# A nanobody against ribosomal protein bS20

One aspartate stood out on this site, the only acidic residue on a mostly helical surface dotted with lysines. The surface belonged to the small ribosomal subunit protein bS20 from a candidate division Zixibacteria bacterium, and the binder was a nanobody of 123 residues. Every structure and outcome here was computed rather than measured, with each design judged at its predicted interface.

The target sequence: MPQHKSAIKRMKTSRLARQRNKRVKTSIRSALKTFNSEKNPENLKTVAKVLDKAALKNVIHKNKAARLKSRLAKTVASQTK

The starting nanobody: QVQLQESGGGLVQAGGSLRVSCAASGRTSGIIMMAWFRQAPGKEREFLAAMFWNGYTIYGDSVRGRFTISRDYAKNSVDLQLDGLRPEDTAVYYCAAVGLLPGGGKFRITTYWGQGTQVTVSS

Residues are numbered sequentially along each chain, without an antibody numbering scheme. A script chose the swaps, all in the nanobody, and each candidate was built on and compared with the current lead, the best design up to that point.

## The aspartate and the end of the helix

The first candidate, Y56S, was predicted to be severely damaging. In the starting design, the nanobody's Tyr56 in CDR2 lay against the target's Lys45, Ala48 and Lys49 and hydrogen-bonded to that aspartate, Asp52. With serine, no reliable binding pose emerged. Serine has a hydroxyl too, but it was probably too short to reach.

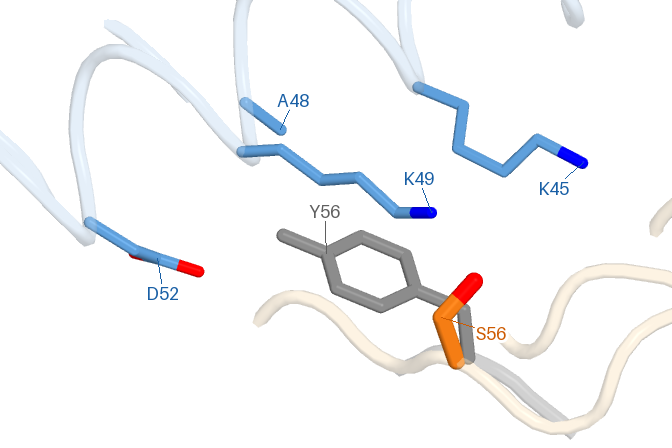
Y56S laid onto the earlier pose, with the old side chain gray, the new one orange, and the target's Lys45, Ala48, Lys49 and Asp52 blue. These views use one predicted model apiece and draw its polar contacts as dashes; the discussion ignores those that don't recur across predictions.

For T110V+T111V, in CDR3, the predicted effect was strongly negative. The nanobody's Thr110 had only grazed the target's Thr80, whereas Thr111 rested on the target's Ala77 and hydrogen-bonded to its backbone. Valine has threonine's shape without its hydroxyl, so lost hydrogen bonding may explain the uncertain pose, although the two swaps could not be separated.

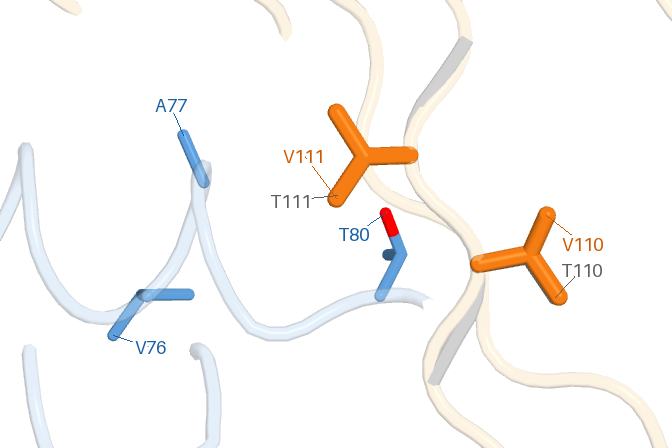
T110V+T111V on the earlier pose, beside the target's Val76, Ala77 and Thr80.

Y56F ranked far lower than the current lead. Phenylalanine kept the ring that had lain along the target's lysines and removed only the hydroxyl, yet the complex could not be modelled with confidence. That suggested the hydrogen bond to the target's Asp52 mattered.

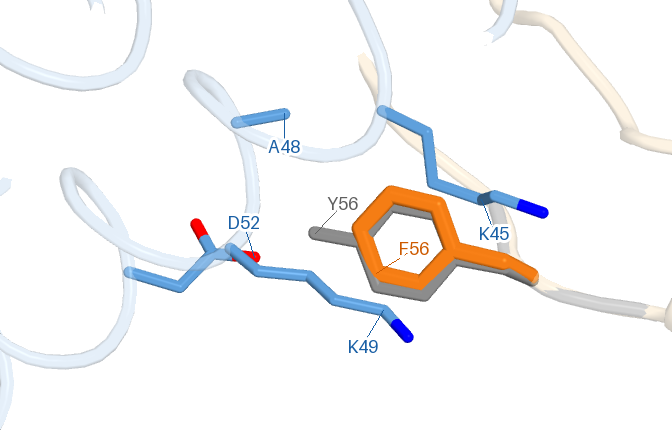
Y56F on the earlier pose, with the target's Lys45, Lys49 and Asp52.

Y56A was expected to reduce affinity sharply. A methyl group could presumably neither cover the target's lysine stems nor bond to its Asp52, and no dependable pose was found.

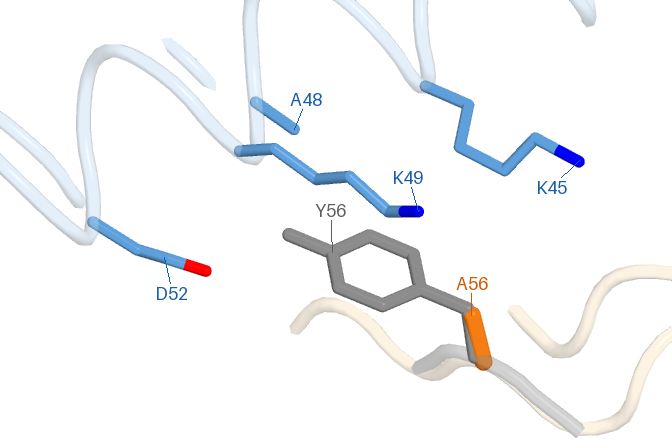
Y56A on the earlier pose, facing the target's Ala48 and Asp52.

T111S was predicted to be beneficial, and it became the current lead. The nanobody's Ser111 gave up threonine's packing on the target's Ala77, but kept the hydrogen bond to that backbone and added one to the backbone of Gln79. The nanobody's Trp113 also gained a hydrogen bond to the Ala77 backbone. Where a helix ends, carbonyls are left without their usual partners, and shedding a methyl may have let the hydroxyl settle among them.

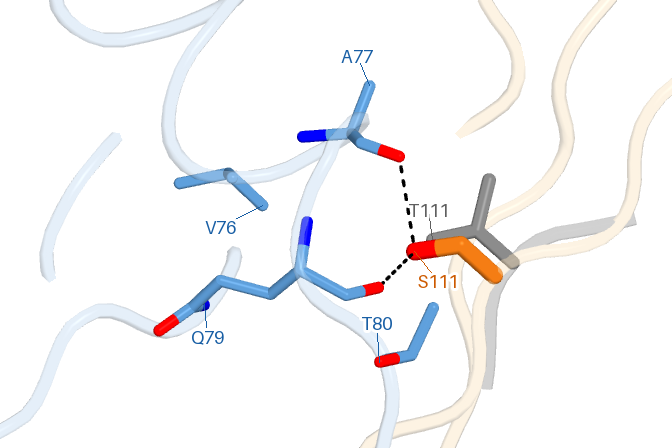
T111S beside the target's Val76, Ala77, Gln79 and Thr80.

V98I+S111V was predicted to be highly deleterious. The nanobody's Val98, in CDR3, had nestled against the target's Pro41, Val76 and Ala77. This candidate enlarged that side chain while removing the hydroxyl at 111, and either change might have cost it a credible pose.

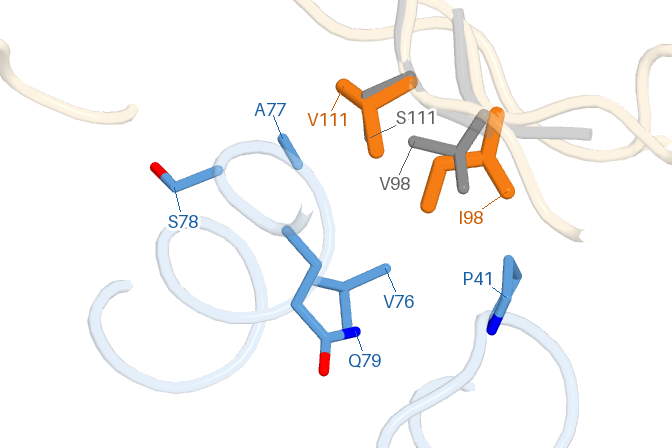
V98I+S111V on the earlier pose, near the target's Pro41, Val76, Ala77 and Gln79.

S111V alone also ranked far lower, with no convincing pose. A valine side chain could not hydrogen-bond to the backbone of the target's Ala77 or Gln79. Because this swap was enough to do the damage, the previous candidate said little about isoleucine at 98.

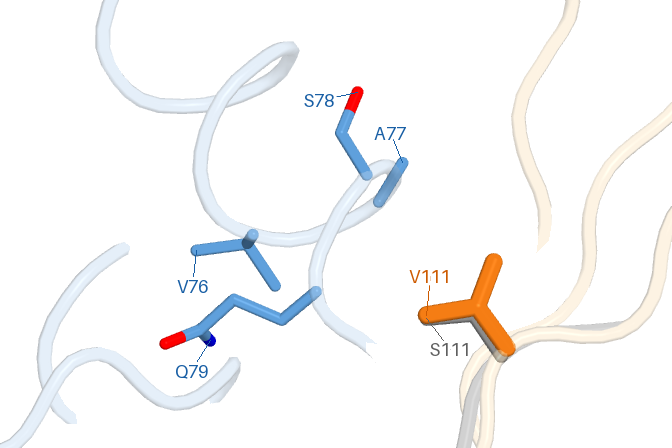
S111V on the earlier pose, alongside the target's Val76 through Gln79.

The predicted effect of Y56E+S111M was heavily negative. Glutamate might have suited the target's Lys45 and Lys49, but it also brought a negative charge toward Asp52, while methionine removed the nanobody's hydroxyl at the helix end. The pose became unreliable, and neither swap could be blamed individually.

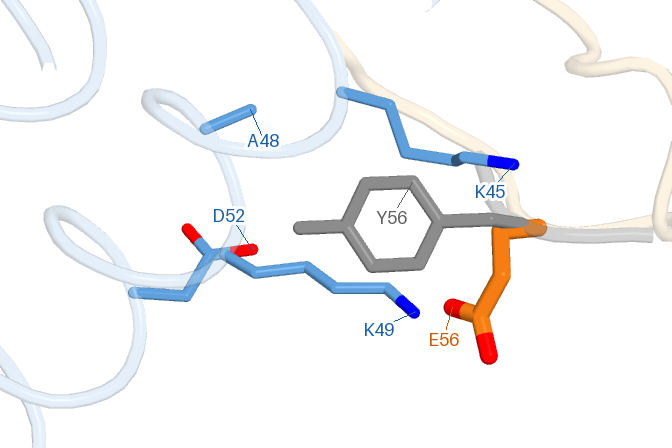
Y56E on the earlier pose, among the target's Lys45, Lys49 and Asp52.

## The helical face under CDR2

Y56S, now made on the lead carrying Ser111, was predicted to be very damaging. The pose was undetermined, as it had been the first time. The added bonding at the helix end evidently did not make up for losing tyrosine's reach to the target's Asp52.

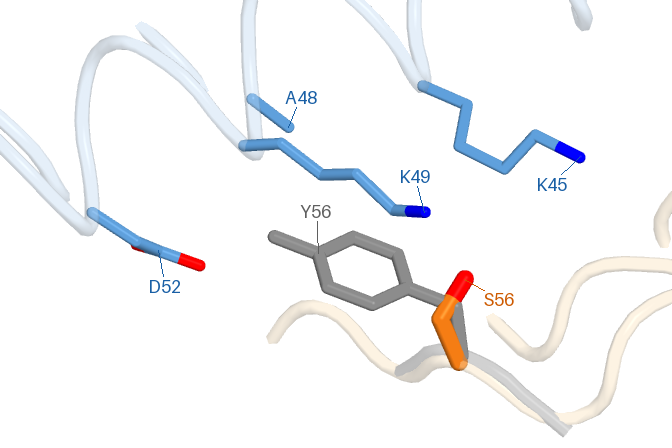
Y56S on the earlier pose, opposite the target's Lys45, Ala48, Lys49 and Asp52.

Y56V was expected to reduce affinity greatly. Valine offered a nonpolar surface for the target's Ala48 and lysine stems, but it was short and had no hydrogen-bonding group for Asp52. No trustworthy pose resulted.

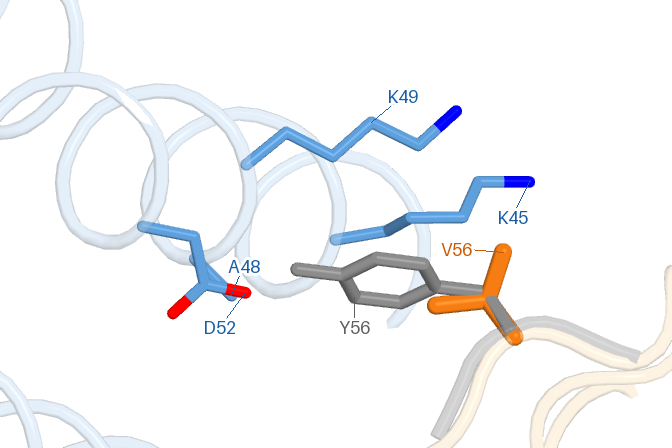
Y56V on the earlier pose, near the target's Ala48, Lys49 and Asp52.

I58Y+S111I ranked far below the current lead. The nanobody's Ile58, in CDR2, had sat against the target's Leu44, Ala48 and Lys69, where a tyrosine may have been too bulky. However, isoleucine at 111 resembled the valine that had failed alone, so the loss of a clear pose could not be pinned on position 58.

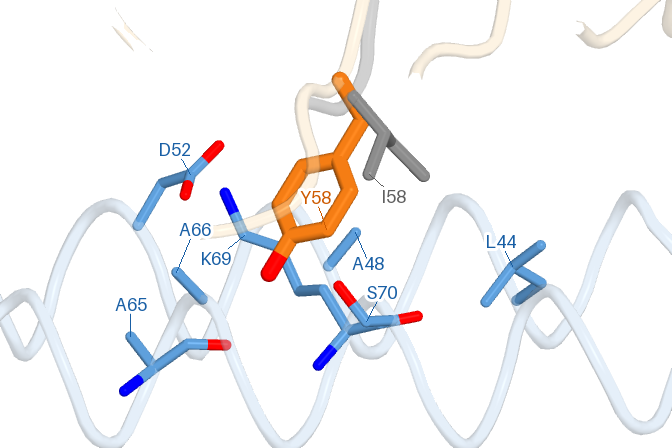
I58Y on the earlier pose, with the target's Leu44, Ala48, Lys69 and their neighbors.

## The proline and the helix end under CDR1 and CDR3

A96Y+V98F was predicted to be strongly deleterious. The nanobody's Ala96 had just brushed the target's Ala77, and Val98 already fitted against Pro41, Val76 and Ala77. Two aromatic rings in place of small side chains plausibly crowded this patch, though the pose was too uncertain to show it.

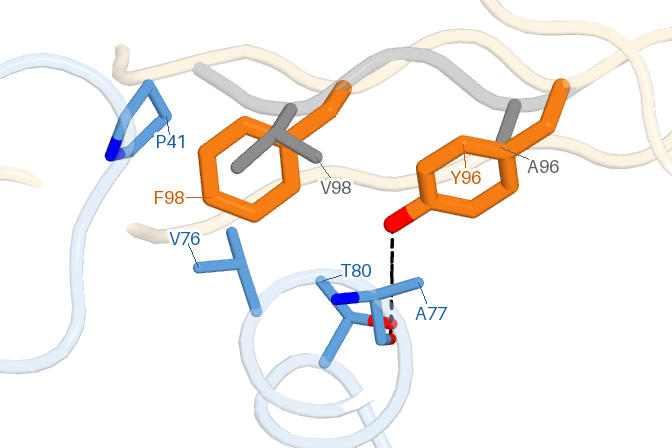
A96Y+V98F near the target's Pro41, Val76, Ala77 and Thr80.

Y56E+S111F had a large negative predicted effect. It removed both the nanobody's hydroxyl facing the target's Asp52 and the one facing the backbone of Ala77 and Gln79. With no firm pose and both sites altered, their separate costs stayed unknown.

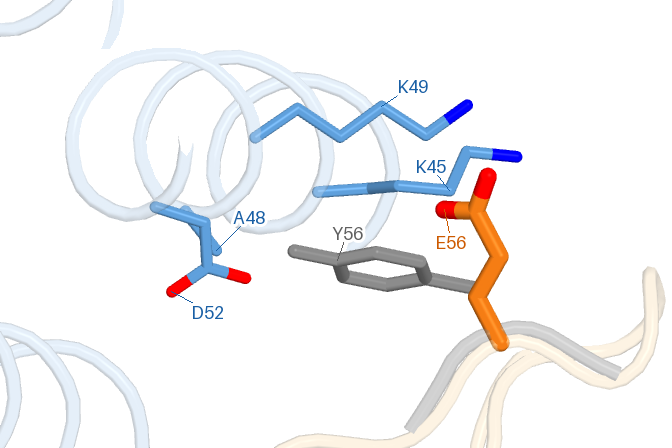
Y56E on the earlier pose, next to the target's Lys45, Ala48, Lys49 and Asp52.

S111N ranked much lower. Asparagine can donate hydrogen bonds, yet it gave no reliable pose where serine had bonded to the target's Ala77 and Gln79 backbone. Polarity alone seemed insufficient, and the position probably required a hydroxyl on a short side chain.

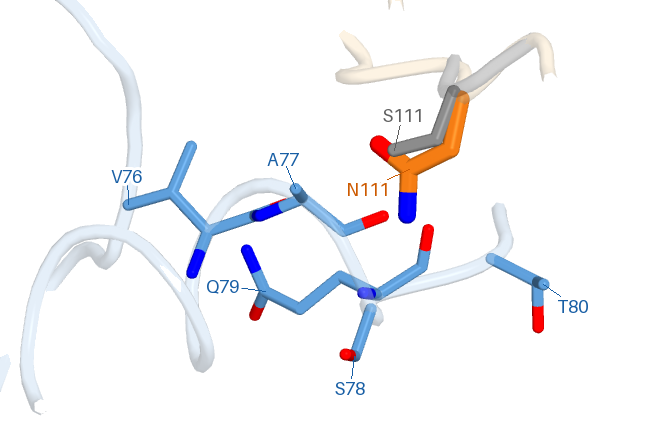
S111N on the earlier pose, beside the target's Val76 through Thr80.

I32L+R108V was expected to enhance affinity, and it took over as the current lead. In CDR1, the nanobody's Leu32 leaned on the target's Pro41 just as isoleucine had. In CDR3, Arg108 had placed a positive charge near the target's Lys81, which the neutral Val108 only skimmed. Relief of that repulsion was a plausible reason for the gain, but neither swap was tried alone. The gain came even though the nanobody's Ile58 lost contact with the target's Leu44 and Ala48.

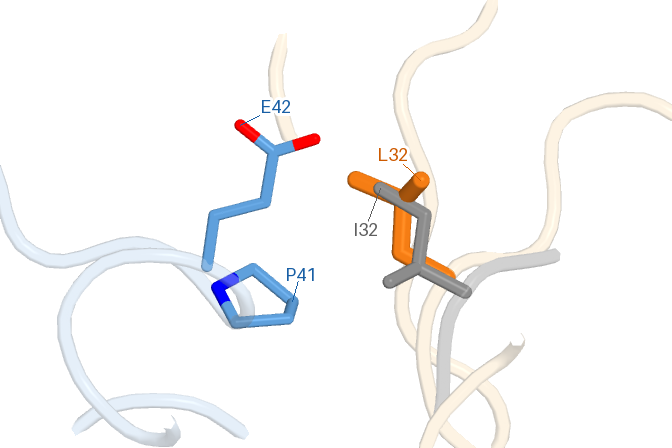
I32L beside the target's Pro41 and Glu42.

## The lysine stems and the proline patch

I58T+F107S, built on this new lead, was predicted to be severely damaging. The nanobody's Ile58 had still touched the target's Lys69, while Phe107 in CDR3 had no consistent contact with the target. Both swaps made a nonpolar side chain smaller and more polar, and the pair left no dependable pose.

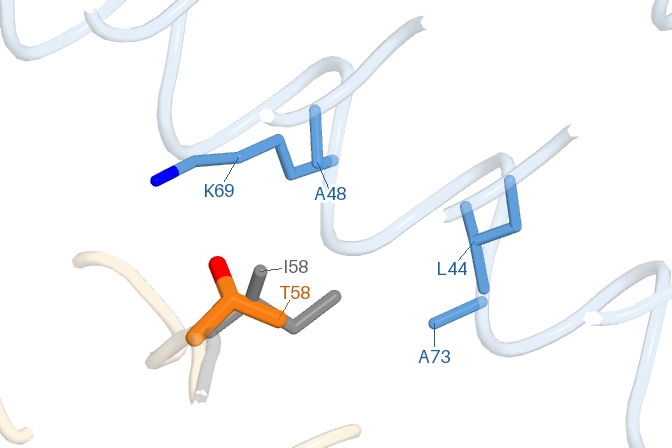
I58T on the earlier pose, with the target's Leu44, Ala48, Lys69 and Ala73.

I58T by itself ranked far lower too and lacked a clear pose, so the damage did not require F107S. A lysine's stem is hydrocarbon, and isoleucine probably covered that part of the target's Lys69 better than threonine could.

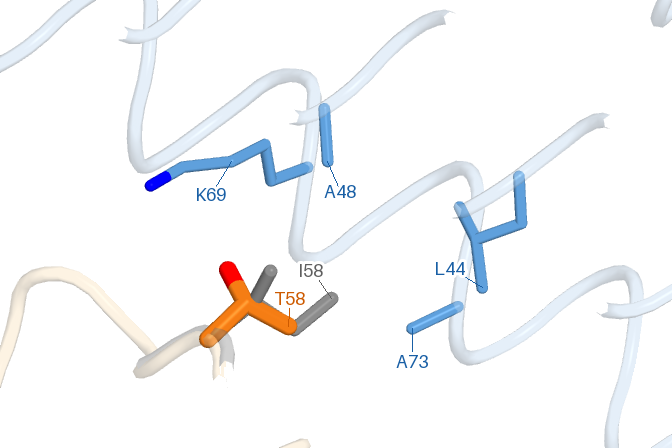
I58T on the earlier pose, near the target's Leu44 and Lys69.

For Y56H, the predicted effect was sharply negative. In this lead the nanobody's Tyr56 lay along the target's Lys45 and Lys49 and still bonded to Asp52. Histidine offered both a ring and a hydrogen-bond donor, but produced no credible pose, perhaps because its shorter reach could not span the same distance.

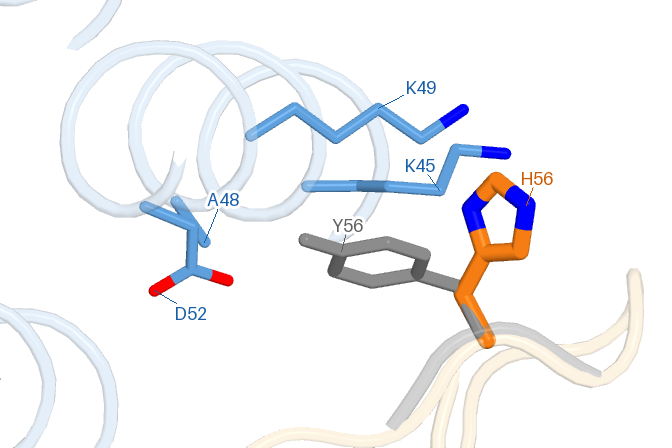
Y56H on the earlier pose, facing the target's Lys45, Lys49 and Asp52.

V98W was expected to reduce affinity substantially. Here a pose survived, with the nanobody's Trp98 touching the target's Pro41, Val76 and Ala77 as valine had. The nanobody's Ile58 even regained the target's Leu44, and its Ile109 reached Pro41. However, its Ser111 lost the hydrogen bonds to the Ala77 and Gln79 backbone, and its Arg45 lost a backbone hydrogen bond to the target's Lys74. The large ring appeared to shift the fit, adding packing at the expense of more valuable polar contacts.

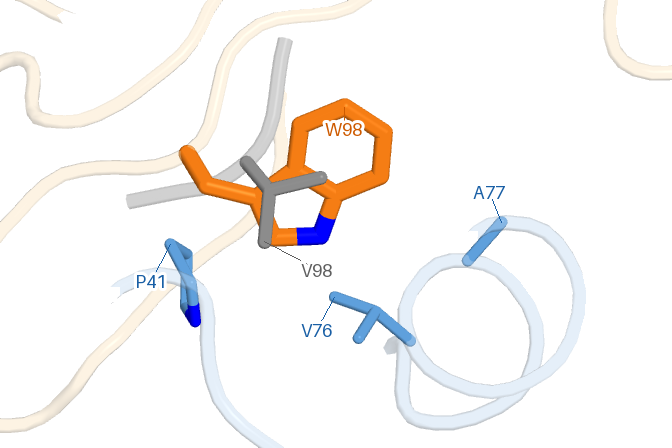
V98W against the target's Pro41, Val76 and Ala77.

## The whole interface

The best design overall carried I32L+R108V+T111S. It ranked far higher than the start, and its predicted interface was moderately confident.

Its sequence: QVQLQESGGGLVQAGGSLRVSCAASGRTSGILMMAWFRQAPGKEREFLAAMFWNGYTIYGDSVRGRFTISRDYAKNSVDLQLDGLRPEDTAVYYCAAVGLLPGGGKFVITSYWGQGTQVTVSS

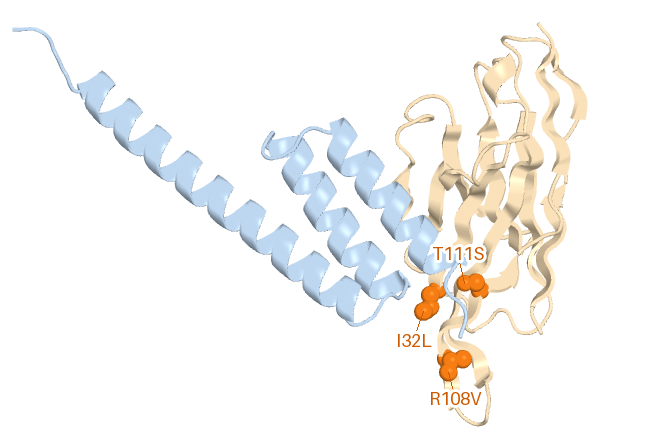
The final complex, with the target pale blue, the nanobody pale orange, and the side chains that differ from the start as orange spheres.

So what did this target want from a binder? The predictions favored tyrosine at nanobody position 56, apparently because its ring covered the target's Lys45 and Lys49 while its hydroxyl reached Asp52. At nanobody position 111 they favored serine, which in the final model hydrogen-bonded to the backbone of the target's Val76, Ala77 and Gln79. Threonine there ranked lower, and valine and asparagine far lower.

Between those polar anchors, the models preferred modest nonpolar side chains on the nanobody: Val98 against the target's Pro41, Val76 and Ala77, and Ile58 against its Lys69. Leu32 on the target's Pro41 and a neutral Val108 near its Lys81 were favored as a pair. The nanobody's Met33, Phe37, Phe47, Phe52 and Trp113 added packing, and its Glu44 formed a salt bridge with the target's Lys74, but none of these was varied.

The predictions argued against shortening the nanobody's Tyr56 or removing its hydroxyl, enlarging Ser111, putting threonine at 58, and wedging tryptophan in at 98. More tentatively, they discouraged placing positive charge beside the target's lysines.